# Tuning an antibody against the UPF0435 protein STAPHY8AQ_30020

The target is the UPF0435 protein STAPHY8AQ_30020, from the Terrabacteria group.

Target sequence: MATTNEEMITEIRQKLNIVNKALIDPDKFKDADQNEIKEIHQFVTSKDSFSPSEVTAIADALGELRQ

Starting antibody Fv, numbered sequentially along each chain: VH: EVQLVQSGAEVKKPGSSVKVSCKASGGTFRSLLISWVRQAPGQGLEWMGAITVISGTPNYAQKFQGRVTITADESTSTAYMELSSLRSEDTAVYYCARIDRDESPEFYWGQGTLVTVSS VL: NFMLTQPHSVSESPGKTVTISCTRSSGRIGKHGLQWYQQRPGSAPTTVIYEGTKRSSGVPDRFSGSIDSSSNSASLTISGLKTEDEADYYCQSYNLFTGIMIFGGGTKLTVL

This is the structural model for those sequences.
Amino acid sequence: MATTNEEMITEIRQKLNIVNKALIDPDKFKDADQNEIKEIHQFVTSKDSFSPSEVTAIADALGELRQ
Amino acid sequence: EVQLVQSGAEVKKPGSSVKVSCKASGGTFRSLLISWVRQAPGQGLEWMGAITVISGTPNYAQKFQGRVTITADESTSTAYMELSSLRSEDTAVYYCARIDRDESPEFYWGQGTLVTVSS
Amino acid sequence: NFMLTQPHSVSESPGKTVTISCTRSSGRIGKHGLQWYQQRPGSAPTTVIYEGTKRSSGVPDRFSGSIDSSSNSASLTISGLKTEDEADYYCQSYNLFTGIMIFGGGTKLTVL
Repeated sequence: MATTNEEMITEIRQKLNIVNKALIDPDKFKDADQNEIKEIHQFVTSKDSFSPSEVTAIADALGELRQ
Repeated sequence: EVQLVQSGAEVKKPGSSVKVSCKASGGTFRSLLISWVRQAPGQGLEWMGAITVISGTPNYAQKFQGRVTITADESTSTAYMELSSLRSEDTAVYYCARIDRDESPEFYWGQGTLVTVSS
Repeated sequence: NFMLTQPHSVSESPGKTVTISCTRSSGRIGKHGLQWYQQRPGSAPTTVIYEGTKRSSGVPDRFSGSIDSSSNSASLTISGLKTEDEADYYCQSYNLFTGIMIFGGGTKLTVL
């Protein structure tokens, strides 16, 4: 079970199978809002696949959270 | 057909509470997010908070934290918003709006409920 | 944490075209979660555009939405203006995960 921001972001990145790791760097989220990261993490880990709209929503939310 | 029907207008005294209902039909209630938005006379739209029905977990705007309670009842397909410690500046039309997180990503709005706070 | 800025009012003659802007103050504007509402006096808001560019069911095709990343803004364009288009128009950003809504200040459209 992931408990830190970095661990949750690492699992999100793995689940989305992101080739460019610079787009989702766990180190950029150390001080980000943990509750929002937890909501994104629960959404991503509860599903097997994502629509293009859902992928865009995840990327936008992470982009707003990272430092 | 998607519908949101809200409870009727209310007149309240300062210091009291109001509880507005929002009954949803024409879809799967459990997959909804229900949002509450108010509009003071001549003013714009102000977000108050939301609830995801399946989780039962509300999220509140900071301005209303401590005064607002948002709940949902699956057995009646009805969401509620209760605002306590009413003041005259809480006079507004209160709307519920909903989006189905599993389907179309567009909001549908209830008809609004006028709450007037006066001594 | 950001703001959405709209012009306070716009006006144009029947049959003409008007564009209402919605500029995001920080962070990138995108079509995900971006909606436009029409509100006639005394009525509840209704969705006209969702996901930045898609028309809600029953909305005439003379209503269209667009995103301009270079100006970090969304636009609602209404062509062939009719007097019944006279209303307040709000843009809104919606976060799917937190449920947070951020509204623009609204634009009063006058058709004369």

All structures and outcomes here are computed predictions, not measurements, and real binding may differ.

## 1. Light-chain Asn95→Ser

Is light-chain Asn95→Ser harmful or helpful to the complex? Neither: it is predicted to be roughly neutral. Asn95 has no consistent contact with the target, so there may be little to lose by shortening it. The serine candidate cannot be placed reliably on the target, and the starting design remains the current lead.

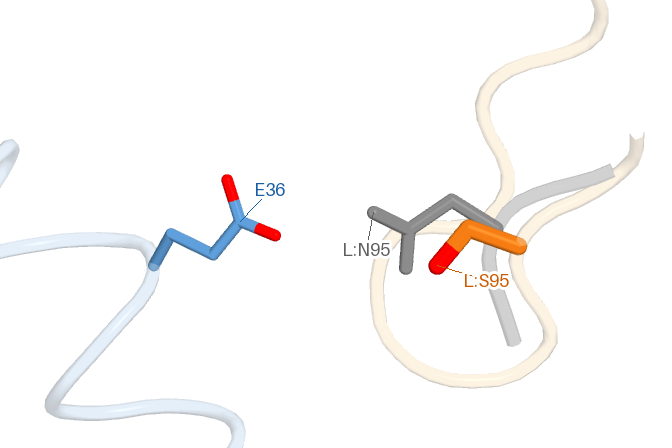
Light-chain Asn95→Ser is overlaid on the earlier pose near target Glu36, with the old side chain gray, the new one orange and the target blue. Dashes in these pictures mark polar contacts in a single prediction; the description keeps to bonds found in a majority of the models.

## 2. Light-chain Phe97→Lys

Does light-chain Phe97→Lys hold the target more firmly than the current lead does? No, the predicted hold is weaker. Phe97 nestles among target Glu39, Ile40, Phe43, Ala57, Ile58 and Ala61, a mostly hydrophobic patch. The lysine's position is uncertain, but a charged chain is probably a poor substitute for an aromatic ring on this surface.

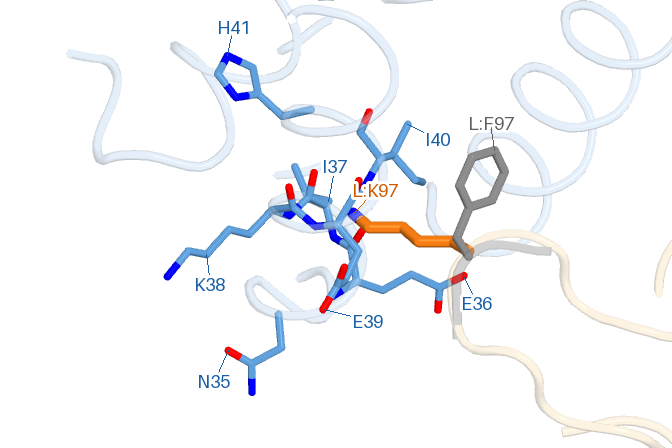
Light-chain Phe97→Lys is overlaid on the earlier pose beside target Asn35 through His41.

## 3. Light-chain Asn95→Asp

Can you order light-chain Asn95→Asp without worrying about losing binding? No, binding is expected to drop. Asn95 has no steady partner, and the candidate yields no trustworthy structure. Since neutral serine is tolerated, the added negative charge may be the problem, with target Glu36 and Glu64 nearby.

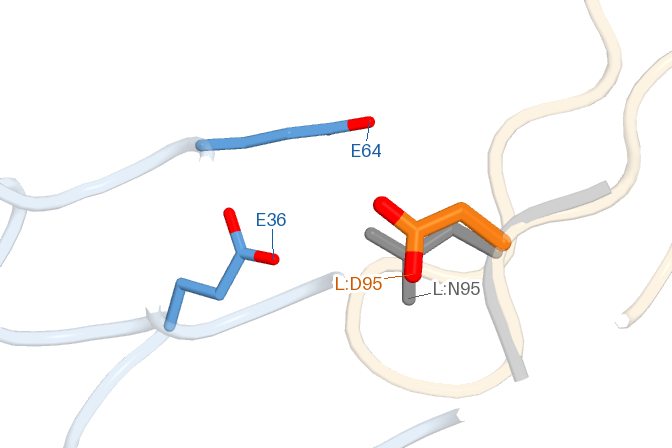
Light-chain Asn95→Asp is overlaid on the earlier pose near target Glu36 and Glu64.

## 4. Light-chain His32→Ala

Does light-chain His32→Ala leave affinity unchanged? No, predicted affinity actually rises, and this candidate becomes the current lead. The histidine in CDR-L1 rests against target Ala57, whereas alanine only grazes Ser53 and Ala57. Elsewhere, heavy-chain Arg101 gains a backbone hydrogen bond with target Lys47. A smaller side chain may let the antibody settle more comfortably against the helix.

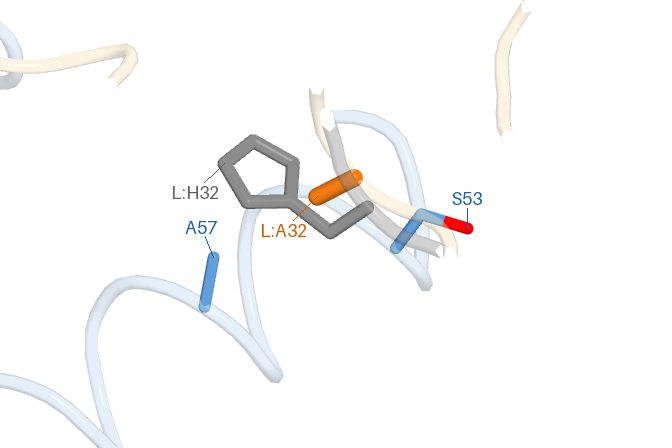
Light-chain His32→Ala is shown in the new pose beside target Ser53 and Ala57.

## 5. Heavy-chain Arg101→Trp/light-chain Leu96→Arg

Is heavy-chain Arg101→Trp/light-chain Leu96→Arg a stronger binder than the current lead, or a weaker one? A far weaker one, by prediction. Both original residues lean on target Phe43, and Arg101 also bonds with Lys47. No dependable arrangement emerges for the candidate. A bulky ring and a relocated charge could each disturb this area, but their effects cannot be separated.

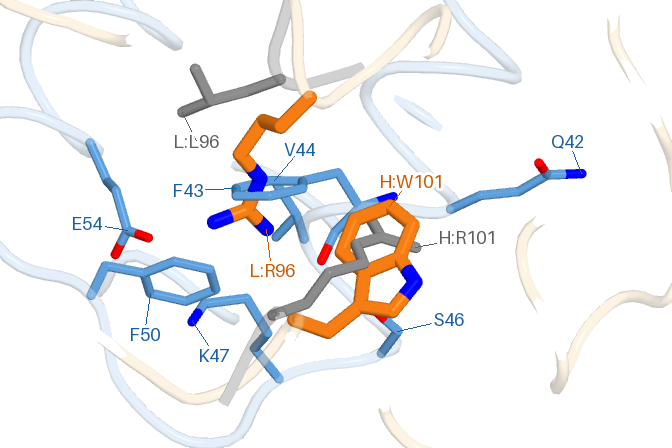
Heavy-chain Arg101→Trp/light-chain Leu96→Arg is overlaid on the earlier pose near target Phe43, Lys47 and Glu54.

## 6. Light-chain Arg28→Phe/Leu96→Val

Does light-chain Arg28→Phe/Leu96→Val help or harm the complex? It is predicted to harm it. Arg28 forms a salt bridge with target Asp60, which phenylalanine cannot do, and valine has less reach toward target Phe43 than leucine. Either could matter, though the new contacts are unresolved.

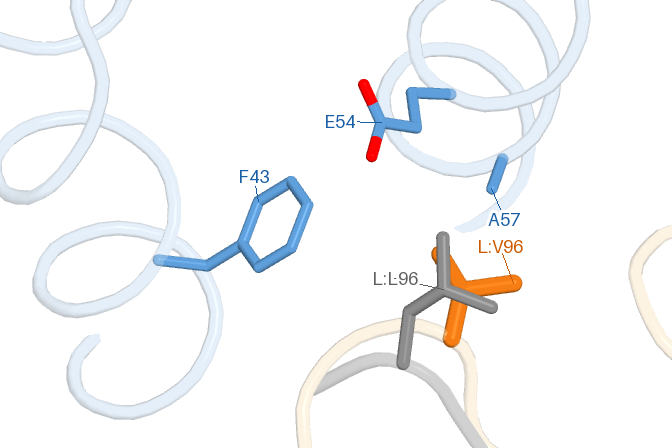
Light-chain Leu96→Val is shown with target Phe43, Glu54 and Ala57.

## 7. Light-chain Leu96→Met/Thr98→Arg

Might light-chain Leu96→Met/Thr98→Arg grip the target more firmly? No, the modelled grip loosens. In the current lead, Leu96 meets target Phe43 and Thr98 brushes Glu39. Two longer, more flexible side chains flanking light-chain Phe97 may unsettle CDR-L3, but the candidate's structure is too uncertain to confirm that.

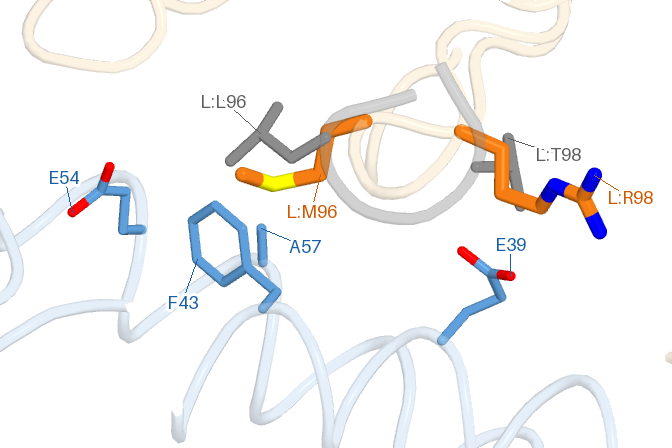
Light-chain Leu96→Met/Thr98→Arg is shown with target Glu39, Phe43, Glu54 and Ala57.

## 8. Light-chain Gly30→Tyr

Is light-chain Gly30→Tyr safe to order? No, binding is expected to fall sharply. Gly30 makes no consistent target contact, and the tyrosine candidate has no reliable placement, so contacts do not explain the loss. Glycine allows backbone shapes that other residues resist, which may matter to CDR-L1 in this design.

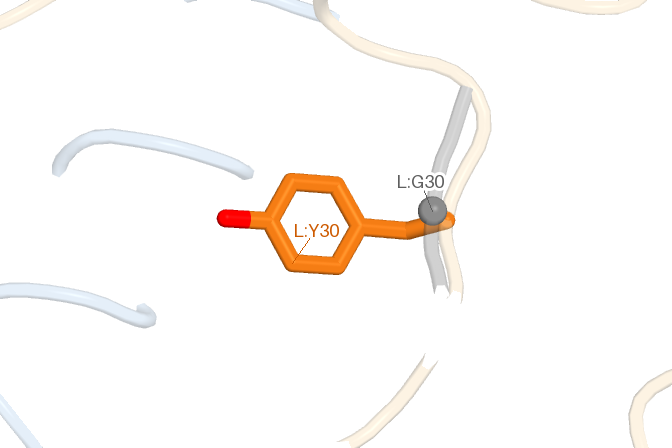
Light-chain Gly30→Tyr is overlaid on the earlier pose, with no target residue close enough to draw.

## 9. Light-chain Arg28→Lys/Phe97→Met

Does light-chain Arg28→Lys/Phe97→Met leave affinity intact? Yes, computed affinity is about the same, but the antibody docks differently. Lys28 does not retain the salt bridge to target Asp60, and Met97 lies against Pro52 and Val55 instead of phenylalanine's patch. The tie therefore says little about whether these residues are interchangeable at the original site. Neither mutation is kept.

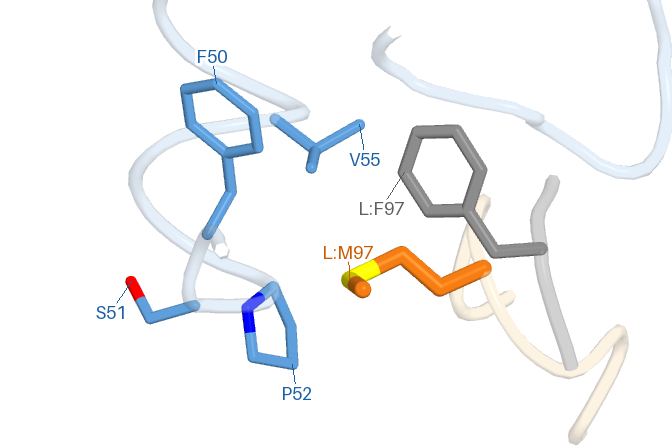
Light-chain Phe97→Met is shown in the new pose with target Phe50, Ser51, Pro52 and Val55.

## 10. Heavy-chain Pro105→Phe

Which better describes heavy-chain Pro105→Phe, a stronger binder or a weaker one? A far stronger one in the prediction, and it becomes the current lead. Pro105 in CDR-H3 has no steady contact, while phenylalanine covers target Ser53, Glu54 and Ala57. The small serine and alanine plausibly leave room for a flat ring against the helix.

The antibody also shifts. Heavy-chain Ser55 gains a hydrogen bond to target Glu39, light-chain Glu51 gains one to Ser53, and light-chain Arg24 forms a salt bridge with Glu64. Heavy-chain Arg101 loses its bond with target Lys47, and light-chain Leu96 leaves Phe43.

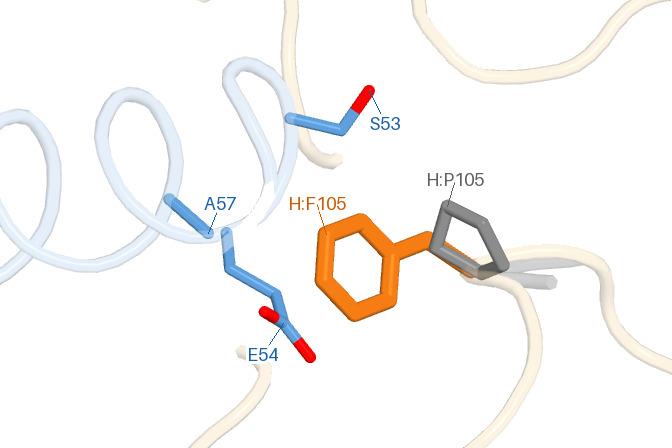
Heavy-chain Pro105→Phe is shown in the new pose with target Ser53, Glu54 and Ala57.

## 11. Light-chain Thr53→Ser/Leu96→Ile

Is light-chain Thr53→Ser/Leu96→Ile helpful or harmful? The predicted effect is roughly neutral, so the current lead stays. Light-chain position 53 has no steady contact either way, while Ile96 sits snugly on target Ala57, which leucine only skims.

As the antibody shifts, heavy-chain Arg101 gains a backbone hydrogen bond with target Ser51 and a salt bridge with Glu54, and heavy-chain Glu103 gains a backbone bond with target Ser53. The polar links acquired in candidate 10 disappear, suggesting an even trade.

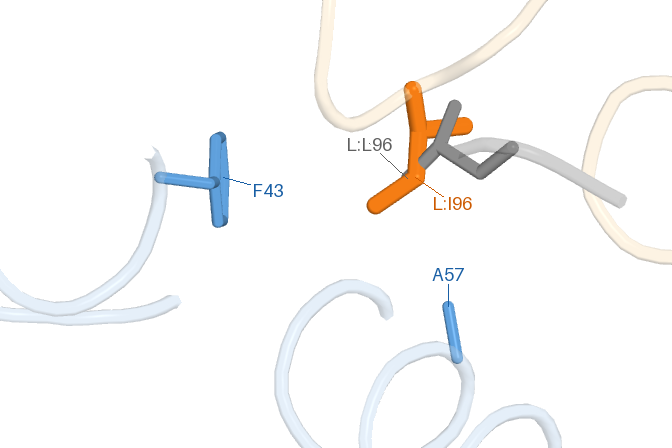
Light-chain Leu96→Ile is shown with target Phe43 and Ala57.

## 12. Heavy-chain Ile54→Leu

Would heavy-chain Ile54→Leu leave the target more firmly bound? No, it is modelled as bound about as firmly, and the mutation is set aside. Ile54 in CDR-H2 just reaches target Gln42, and leucine makes no lasting contact. That glancing touch seems to contribute little.

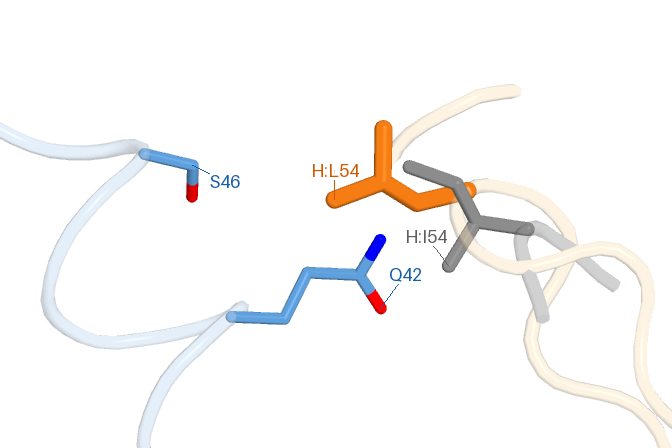
Heavy-chain Ile54→Leu is shown near target Gln42 and Ser46.

## 13. Light-chain Glu51→Met/Phe97→Leu

Can you make light-chain Glu51→Met/Phe97→Leu without sacrificing binding? No, predicted binding drops. Glu51's hydrogen bond to target Ser53 goes, as does Phe97's broad hydrophobic contact. The antibody docks differently, with Met51 against target Leu23 and Leu97 against Val55. Losing the ring is a plausible cause, but the lost hydrogen bond may share the blame.

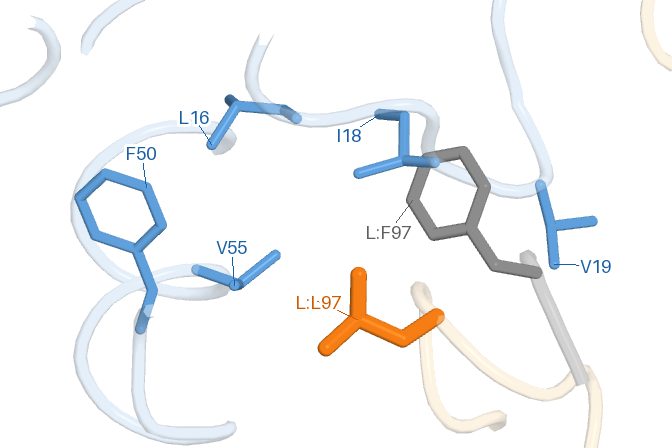
Light-chain Phe97→Leu is shown in the new pose with target Leu16, Ile18, Val19, Phe50 and Val55.

## 14. Light-chain Gly30→Tyr with heavy-chain Phe105 in place

Does light-chain Gly30→Tyr leave affinity intact in this newer background? No, computed affinity falls. Gly30 now grazes target Asp60, and tyrosine instead lies across Ala61 and Glu64. With the accompanying shift, light-chain Arg28 meets target Glu64 and light-chain Leu96 regains Phe43.

However, heavy-chain Ser55 loses target Glu39, light-chain Arg24 loses Glu64, and light-chain Asn95 loses a hydrogen bond to Glu36. Heavy-chain Arg101 also approaches the similarly charged target Lys47. These costs may together outweigh the extra packing.

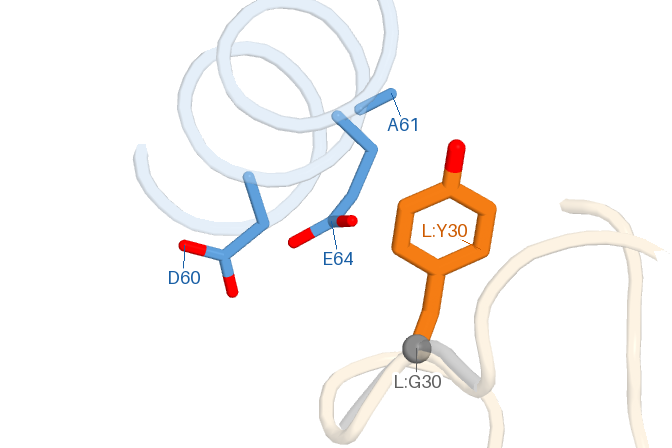
Light-chain Gly30→Tyr is shown in the new pose with target Asp60, Ala61 and Glu64.

## 15. Light-chain Gly30→Tyr/Leu96→Ile

Is light-chain Gly30→Tyr/Leu96→Ile stronger or weaker than the current lead? It is predicted to be stronger, and both mutations are carried forward. Tyr30 again covers target Ala61 and Glu64, and Ile96 presses on Ala57, each replacing a faint contact. The polar exchange of candidate 11 recurs, linking heavy-chain Arg101 to target Ser51 and Glu54, and heavy-chain Glu103 to Ser53.

On the same background, tyrosine alone hurts, and isoleucine alongside light-chain Thr53→Ser is neutral. Ile96 may therefore favor an orientation in which the tyrosine's packing pays off.

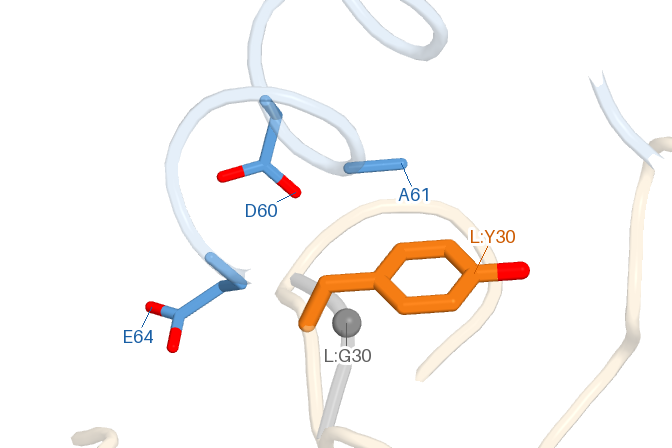
Light-chain Gly30→Tyr is shown in this candidate's pose with target Asp60, Ala61 and Glu64.

## 16. Heavy-chain Ser104→Asn/Phe105→Asn

Does heavy-chain Ser104→Asn/Phe105→Asn harm or help the complex? It is predicted to do great harm. Position 104 brushes target Ser53 either way, but Asn105 keeps only a faint touch on Ser53 where the ring spans Ser53, Glu54 and Ala57. Light-chain Lys31 loses a backbone hydrogen bond with target Asp60, and heavy-chain Arg101 nears Lys47. The missing ring is the likeliest cause, though this pair does not isolate it.

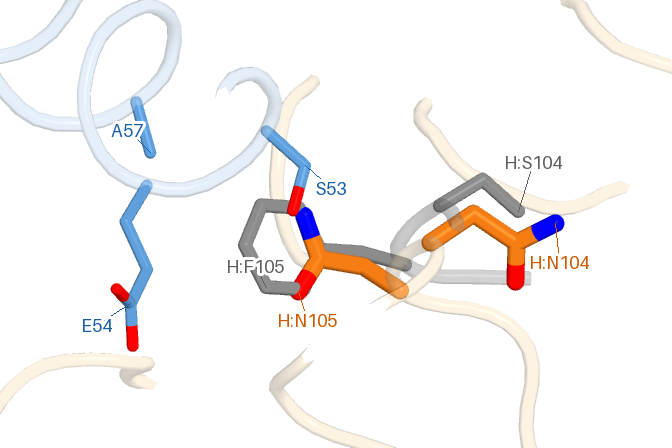
Heavy-chain Ser104→Asn/Phe105→Asn is shown with target Ser53, Glu54 and Ala57.

## 17. Light-chain Ile29→Val

Could light-chain Ile29→Val tighten the hold on the target? No, the modelled hold is about the same, and the current lead stands. Both side chains merely skim target Glu64. Light-chain Ile96 gains contact with target Phe43 while heavy-chain Arg101 approaches the positive Lys47, changes that may be minor or may cancel.

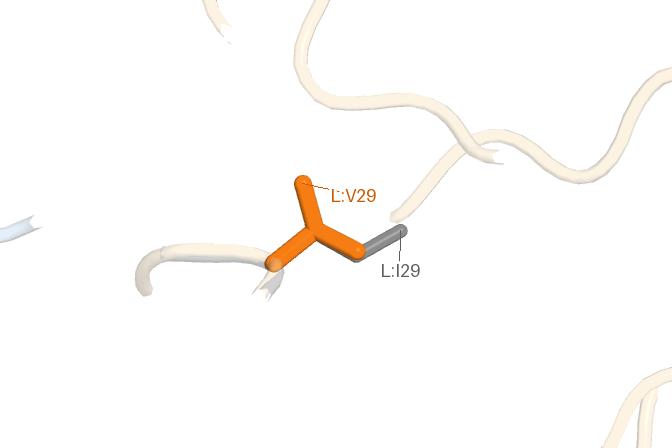
Light-chain Ile29→Val is shown with no target residue close enough to draw.

## 18. Heavy-chain Arg101→Lys

Can you order heavy-chain Arg101→Lys without fear of losing binding? Yes, binding is expected to hold steady, though the mutation is not adopted. Lysine keeps the backbone hydrogen bond with target Ser51 but lacks the salt bridge to Glu54, which suggests that the bridge is dispensable.

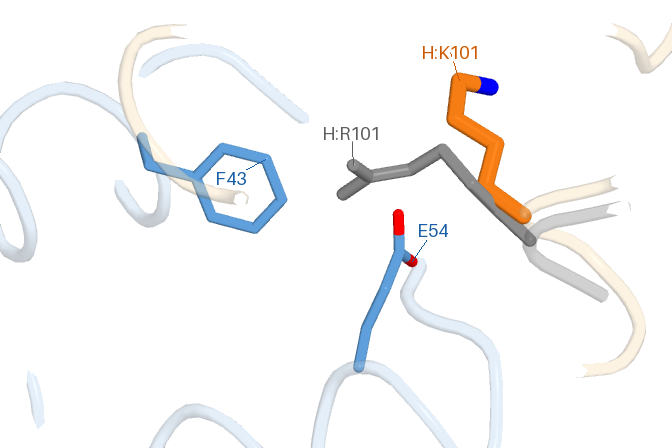
Heavy-chain Arg101→Lys is shown with target Phe43 and Glu54.

## What this target wants from a binder

The best design is candidate 15, which carries heavy-chain Pro105→Phe and light-chain Gly30→Tyr/His32→Ala/Leu96→Ile. It is predicted to bind far better than the start, with a confidently modelled interface.

Final sequence: VH: EVQLVQSGAEVKKPGSSVKVSCKASGGTFRSLLISWVRQAPGQGLEWMGAITVISGTPNYAQKFQGRVTITADESTSTAYMELSSLRSEDTAVYYCARIDRDESFEFYWGQGTLVTVSS VL: NFMLTQPHSVSESPGKTVTISCTRSSGRIYKAGLQWYQQRPGSAPTTVIYEGTKRSSGVPDRFSGSIDSSSNSASLTISGLKTEDEADYYCQSYNIFTGIMIFGGGTKLTVL

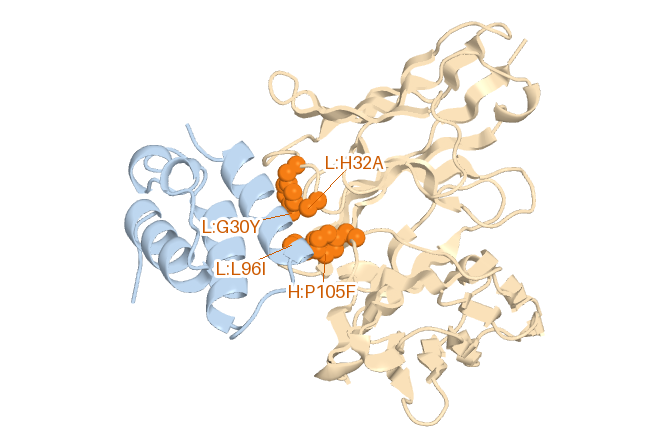
The final complex shows the target in pale blue, the antibody in pale orange and the mutated side chains as orange spheres.

The predictions favor aromatic anchors on the target's helices. Light-chain Phe97 fills the patch formed by target Glu39, Ile40, Phe43, Ile58 and Ala61, while heavy-chain Phe105 covers Ser53, Glu54 and Ala57. Beside target Ala57, a small alanine is preferred to histidine at light-chain position 32. Light-chain Tyr30 extends the packing to target Ala61 and Glu64, but helps only when paired with the branched, hydrophobic light-chain Ile96.

Around this core, polar partners meet an acidic rim. Light-chain Arg24 and Arg28 form salt bridges with target Glu36 and Glu64 respectively, light-chain Lys31 and Ala32 make backbone hydrogen bonds with Asp60, and light-chain Asn95 bonds to Glu39. Heavy-chain position 101 accepts arginine or lysine.

The predictions argue against replacing either anchor with a polar or charged side chain, adding negative charge at light-chain position 95, or introducing light-chain Tyr30 alone. They favor added packing that leaves the surrounding loops well placed to form polar contacts.